Mutations in a nanobody modelled against a Bacillaceae FLZ-type domain-containing protein

The target is an FLZ-type domain-containing protein from Bacillaceae, or possibly one domain of it.

Target sequence: MFVNQKIQKTPIYLVDKEKKESNGHFVQPLLLIEMSGIAGLYNPVSKYIGVVCTTRKELEQRLLSKNLHIKAIPEEQYRFCNSCSEFMQEGYYFETDDSTYCSRDCVDKKVGWKKYLHLYNSGLAFWTTWYNA

Starting nanobody (VHH): QVQLVESGGGLVQAGGSLRLSCAASGRTSSIDPYGWFRQAPGKEREFVAVVANKPGDTDYAHSVKGRFTISRDNAKNTVYLQMNSLKPEDTAVYYCAVLVLVRGSNFEMYWGQGTQVTVSS

Modelled complex:
Amino acid sequence: MFVNQKIQKTPIYLVDKEKKESNGHFVQPLLLIEMSGIAGLYNPVSKYIGVVCTTRKELEQRLLSKNLHIKAIPEEQYRFCNSCSEFMQEGYYFETDDSTYCSRDCVDKKVGWKKYLHLYNSGLAFWTTWYNA
Amino acid sequence: QVQLVESGGGLVQAGGSLRLSCAASGRTSSIDPYGWFRQAPGKEREFVAVVANKPGDTDYAHSVKGRFTISRDNAKNTVYLQMNSLKPEDTAVYYCAVLVLVRGSNFEMYWGQGTQVTVSS
């Protein structure tokens, strides 16, 4: 049976409150995936979904049993690629329209690489990071 | 574009066993995680088990850990739930689901129609 459900995605870090050593960058950013009756953690690098539960509360309880809790990533510290929707904390930024892209391929598909180079030489597009914003 | 068909449900006595099957067709891949969920009358649907892209990459609800085993056969595009030591509390409609990564970090979730499992005391 096909069911088209809205899926909420929240970028988060998992924080281990017993570990004193945090390098200022926590463990791999994850996406908290939520939909009606389901919550899970997706790793956008490995493409794996780890914990799946019926509610966010139950998921948080399972994480707490492992001494982990969720810390939301501030919205200014990430983007979703305007071409492929990939989560990113660094990438190509275009001052002309505030668009962002995760790779040269995505820039080429939506803008064109020659146009990017022209804008880059004019200071209007460049690779940048958001994770310290 | 994905269809899931569950089978193997039925009536069984407490302490017995059942094996549920979920046959998938359409646009799935071996890396898409599959899960089993269940819903008893008047209760919310609850998570039972999940298997990710590796055979040993599984997780279970606390209430079924040690009694239920999820597995997948990628050659047959089929996921199984082996249910042992069944209790009346396991009575529910069991649903198979798959979470399909479609593009970037976007997902679509597909559900089967459900199969009834009834455990008598």

The site consists mainly of strands and adjoining loops. It includes nonpolar and aromatic target residues (I33, M35, Y42, Y48, I49), the stretch from C84 to F87, and the positively charged K9 and R62. Residues are numbered sequentially along each chain, without an antibody numbering scheme. All structures and binding outcomes here are computed, and none has been checked by experiment. Each mutant is compared with the parent sequence, meaning the best design up to that point.

1. A52N+N106D is predicted to bind more tightly and becomes the parent sequence. In CDR2, A52 only grazes target I49, whereas N52 hydrogen-bonds to its backbone and rests against target V52. In CDR3, D106 turns a hydrogen bond with target K9 into a salt bridge and adds a hydrogen bond to target S85. Both mutations plausibly improve polar complementarity, and their effects cannot be separated.

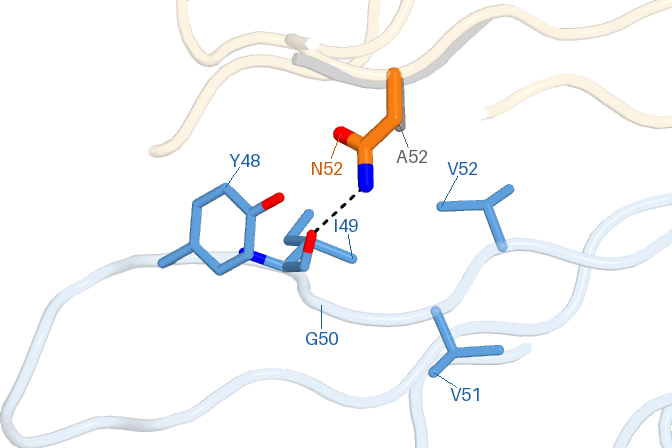
A52N beside target Y48 to V52, with the old binder laid onto the new pose (old side chain gray, new orange, target blue). Only one of the repeated predictions is pictured each time, with dashes for its possible hydrogen bonds; the text follows the consensus of the predictions, so the two can differ.

2. P33H+D106K is much less likely to bind, by the model, which finds no reliable placement for it. In the parent sequence, P33 of CDR1 lies against target I49 and D106 pairs with target K9. Lysine would probably repel K9, and histidine may fit poorly beside I49.

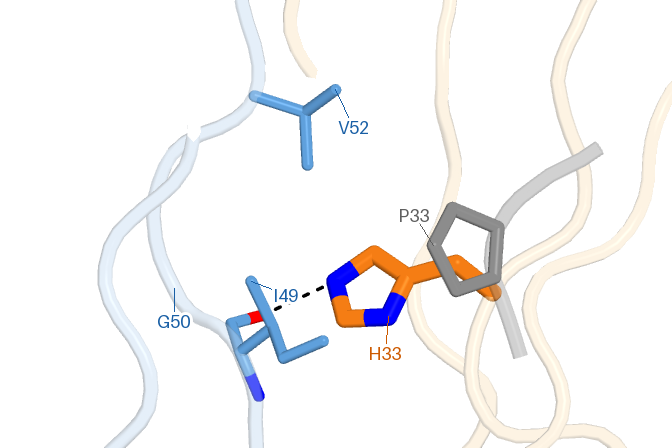
P33H near target I49, G50 and V52.

3. With N52D+S105G, predicted binding is far weaker, and no dependable complex forms. Aspartate lacks the amide hydrogens that N52 can offer the target I49 backbone. Glycine removes the hydroxyl from S105, a CDR3 residue hydrogen-bonded to target K9, S85, E86 and F87, and may also loosen the loop. Either loss could be responsible.

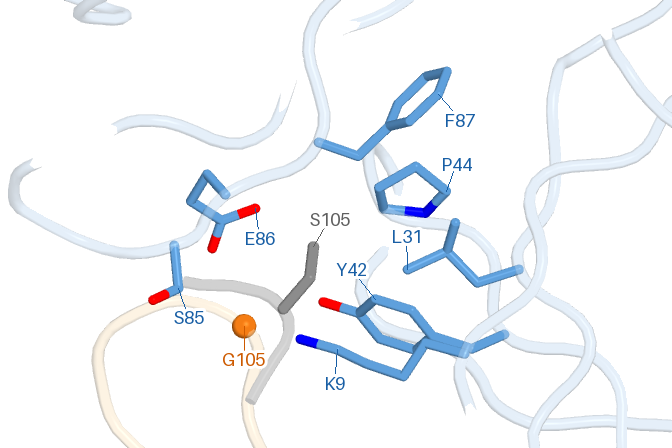
S105G among target K9, Y42, S85, E86 and F87.

4. D59S+E108T leaves predicted binding about the same, and the parent sequence stays. D59 in CDR2 contacts target C53 and T54 and forms a salt bridge with R62, but sits near the target's negative E58. Serine makes just a hydrogen bond to R62, so lost attraction may be offset by lost repulsion. CDR3 position 108 only brushes target I7 with either side chain.

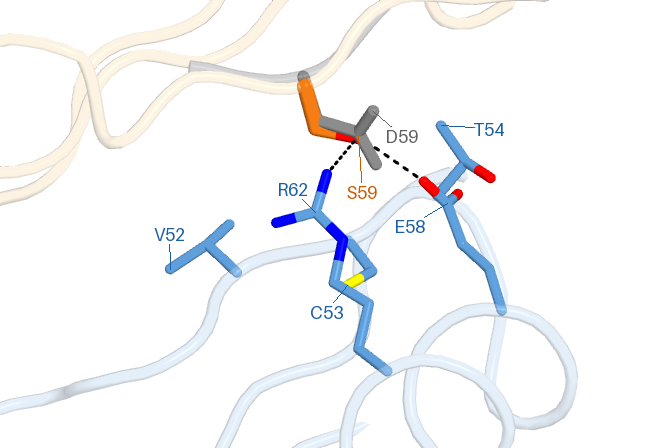
D59S with target C53, T54, E58 and R62.

5. N52L+G104N is predicted to bind more weakly, and its placement is uncertain. Leucine cannot reproduce the side-chain hydrogen bond from N52 to the target I49 backbone. G104 in CDR3 lies close to target Y42, K47 and C84 to E86, where an added side chain may be hard to accommodate.

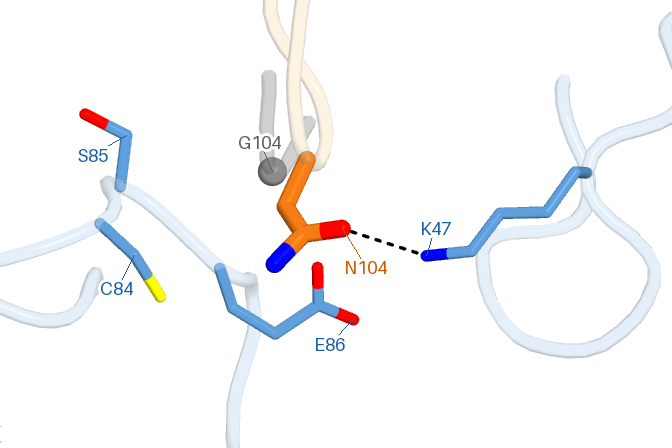
G104N beside target K47, C84, S85 and E86.

6. For P33V+L99I, predicted binding is essentially unchanged, and the mutant is not kept. V33 meets target I49 as proline does, while I99 in CDR3 retains target M35 and also reaches I38. A few further contacts appear elsewhere, but these exchanges between nonpolar residues bring no clear benefit.

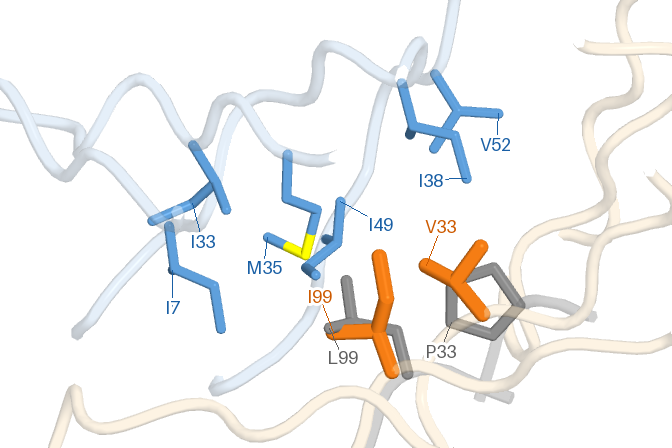
P33V+L99I with target I33, M35, I38 and I49.

7. The modelled interface deteriorates sharply with N53T+F107Y, leaving no trustworthy pose. N53 in CDR2 normally touches and hydrogen-bonds to target Y48, while F107 in CDR3 sits among target I33, Y42 and I49. Tyrosine may force a hydroxyl into this largely nonpolar patch, and threonine may fail to reach Y48.

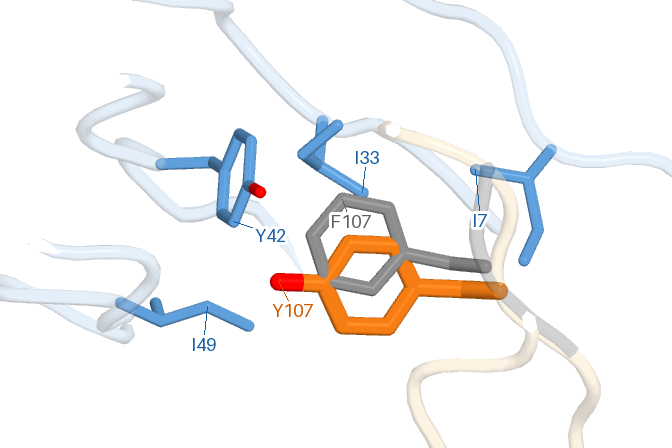
F107Y among target I7, I33, Y42 and I49.

8. E108P+Y110F makes binding much less likely, by the model, and yields no convincing complex. The contacts do not explain this, since E108 only skims target I7 and Y110 has no stable partner. One possibility is that proline distorts CDR3 next to F107.

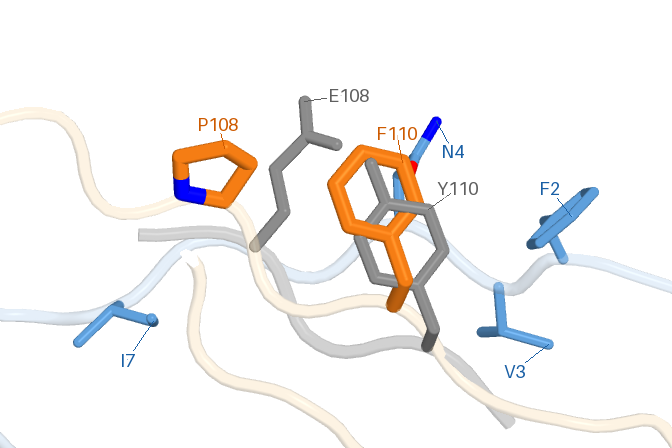
E108P+Y110F near target F2, V3, N4 and I7.

9. Predicted binding is stronger for D59A+S105W, which becomes the parent sequence. W105 keeps serine's hydrogen bonds to target S85 and E86 and loses those to K9 and F87. Its ring now lies against target P29, L30, L31, Y42, P44, F80 and F87, apparently filling a hydrophobic pocket. A59 keeps contact with target C53, giving up the R62 salt bridge along with the like charge near E58. Filling the pocket is a likely source of the gain, although neither mutation is tested alone.

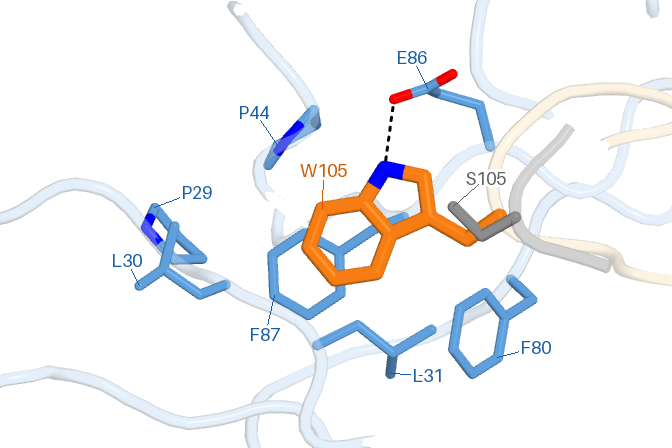
S105W with target P29, L30, L31, P44, F80 and F87.

10. L99T+L101A is predicted to bind far more weakly and cannot be placed with confidence. In the parent sequence, L101 of CDR3 leans on target Y42, and L99 lightly touches target I7, I33, M35 and I49. Shrinking both leucines probably removes nonpolar cover from this surface or support from the loop.

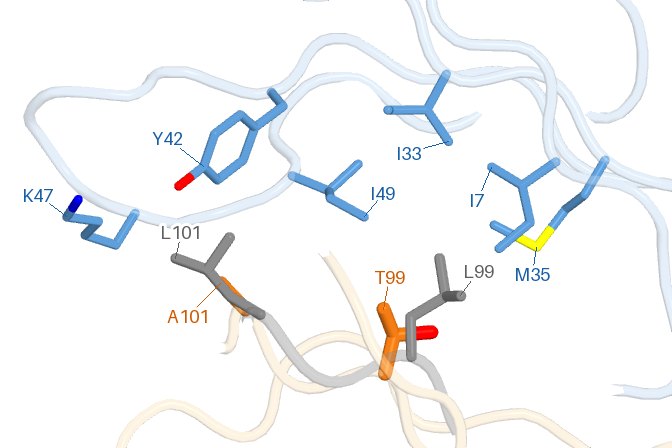
L99T+L101A near target I7, M35, Y42 and I49.

11. The modelled interface improves with D32N+P33V, and both CDR1 mutations are carried forward. N32 preserves aspartate's contact and hydrogen bond with target I49 and adds contact with Y48. V33 rests against I49, which proline by now only grazes. Elsewhere, binder P55, D57 and L101 gain contacts with target G50, V52 and K47, respectively. P33V brings no gain in mutant 6, so the benefit may depend on N32 or on the changed parent sequence.

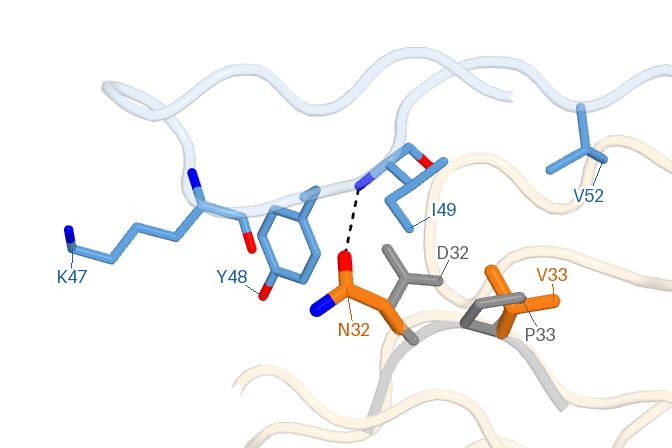
D32N+P33V beside target K47, Y48, I49 and V52.

12. K54R+M109T is predicted to bind about as well as the parent sequence, which is retained. Arginine in CDR2 lies against target Y48 as lysine does. In CDR3, T109 largely gives up methionine's contacts with target Q5 and M35, and binder L99 also loses M35, suggesting that these contacts are dispensable here.

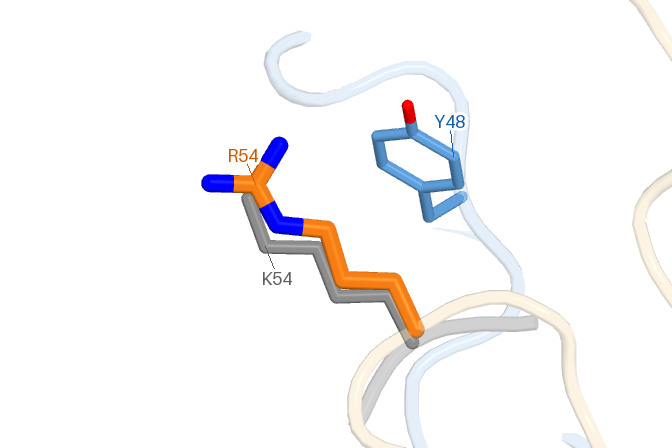
K54R next to target Y48.

13. With K54D+G104T, predicted binding is much weaker. D54 loses steady contact with target Y48. T104 exchanges glycine's backbone hydrogen bond with target C84 for one to Y42, while neighbouring W105 loses its Y42 contact and its backbone bond to target S85. The branched side chain appears to displace the loop, though the CDR2 loss may also matter.

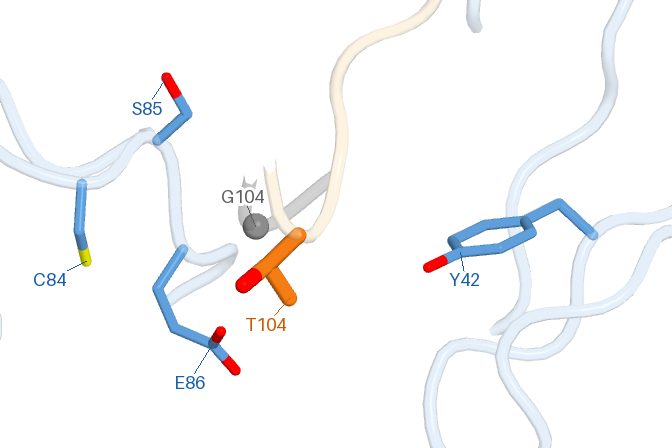
G104T with target Y42, C84, S85 and E86.

14. D57I+R103W is less likely to bind, by the model. D57 in CDR2 hydrogen-bonds to the target V52 backbone and forms a salt bridge with R62, whereas isoleucine offers only nonpolar contact with target V51 and V52. CDR3 position 103 touches target C84 with either residue. The lost polar bonds are a plausible cause, although contacts with target G50 and Q5 also disappear.

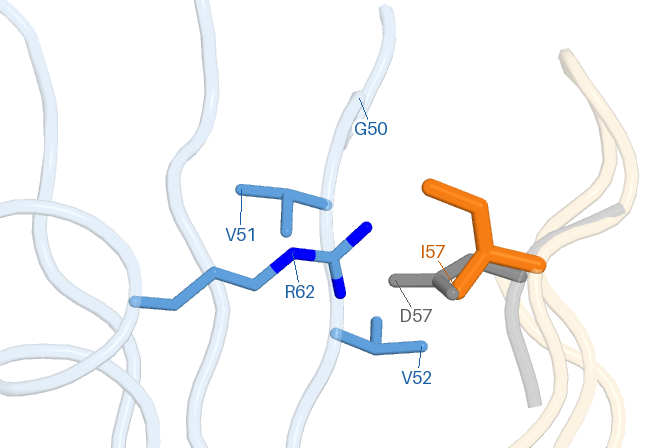
D57I near target G50, V51, V52 and R62.

15. L99I+R103K makes little difference to predicted binding and is not adopted. I99 keeps target M35 but loses I7, while K103 stays against target C84 and adds a hydrogen bond to the S83 backbone. Both mutations conserve side-chain character, which may explain the tolerance.

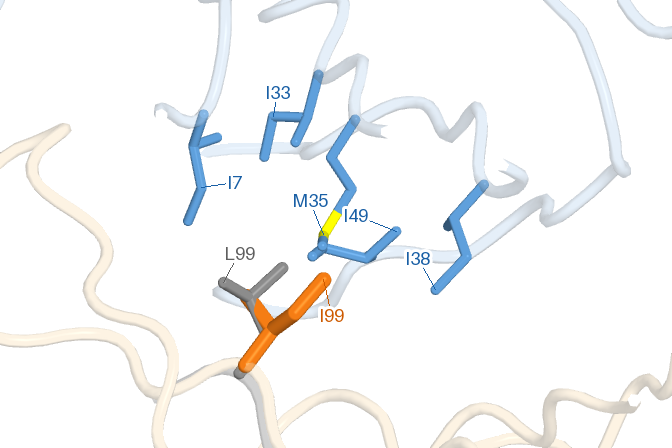
L99I among target I7, I33, M35, I38 and I49.

16. For N52Y+L99E, the modelled interface deteriorates greatly, and no credible pose remains. N52 in the parent sequence hydrogen-bonds to the backbone of target I49 and G50, an arrangement tyrosine is probably too large to copy. Glutamate would put a charge where L99 meets the target's nonpolar I7 and M35.

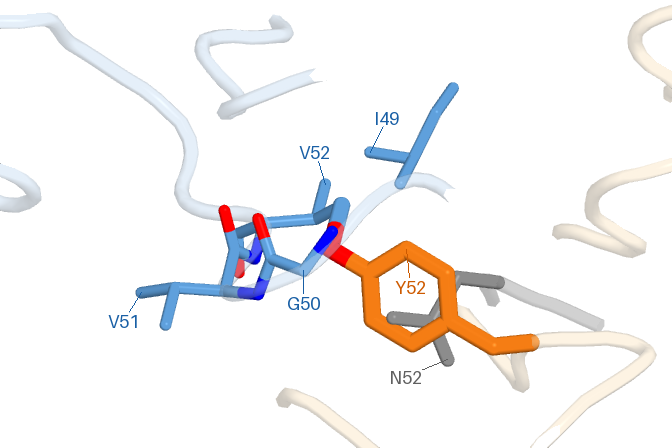
N52Y beside target I49, G50, V51 and V52.

17. Predicted binding holds steady with K54R+P55G, and the parent sequence stands. R54 again maintains contact with target Y48. G55 in CDR2 loses proline's contact with target G50, and binder M109 loses target Q5, at no evident net cost.

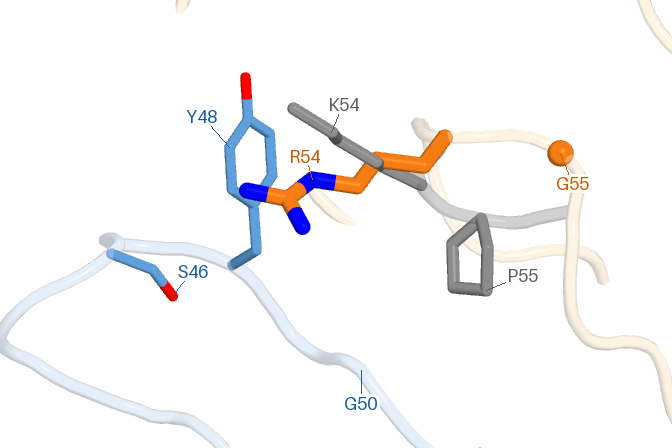
K54R+P55G with target S46, Y48 and G50.

The best design overall is mutant 11, which carries D32N+P33V+A52N+D59A+S105W+N106D. It is predicted to bind much more tightly than the starting nanobody, and its interface is modelled with confidence.

Final sequence: QVQLVESGGGLVQAGGSLRLSCAASGRTSSINVYGWFRQAPGKEREFVAVVNNKPGDTAYAHSVKGRFTISRDNAKNTVYLQMNSLKPEDTAVYYCAVLVLVRGWDFEMYWGQGTQVTVSS

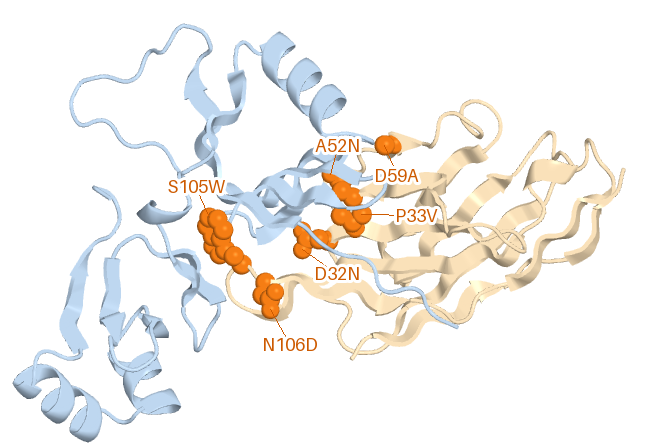
The final complex, with the target pale blue, the binder pale orange and side chains that differ from the start as orange spheres.

The predictions favor a binder that combines hydrophobic packing from CDR3 with hydrogen bonds from CDR1 and CDR2 to the target backbone between I49 and V52. Because all mutations come in pairs, preferences at single positions are inferences. In CDR3, the favored residues are tryptophan at 105 for the pocket around target L31, P44 and F87, an acid at 106 facing target K9, and glycine at 104. Nonpolar L101, F107 and leucine or isoleucine at 99 cover the adjacent surface. In the other loops, the predictions favor asparagine at 32 and 52, a small nonpolar residue at 33, lysine or arginine at 54 against target Y48, and aspartate at 57 facing target R62. Binder positions 55, 59 and 109 appear more permissive.

The changes to avoid in the binder, by the same predictions, are a positive charge at 106, a negative charge at 54, a side chain at 104, and replacement of N52 or D57. Smaller or more polar residues at 99 and 101, tyrosine at 107, histidine at 33, threonine at 53, glycine at 105 and proline at 108 also accompany weaker predicted binding.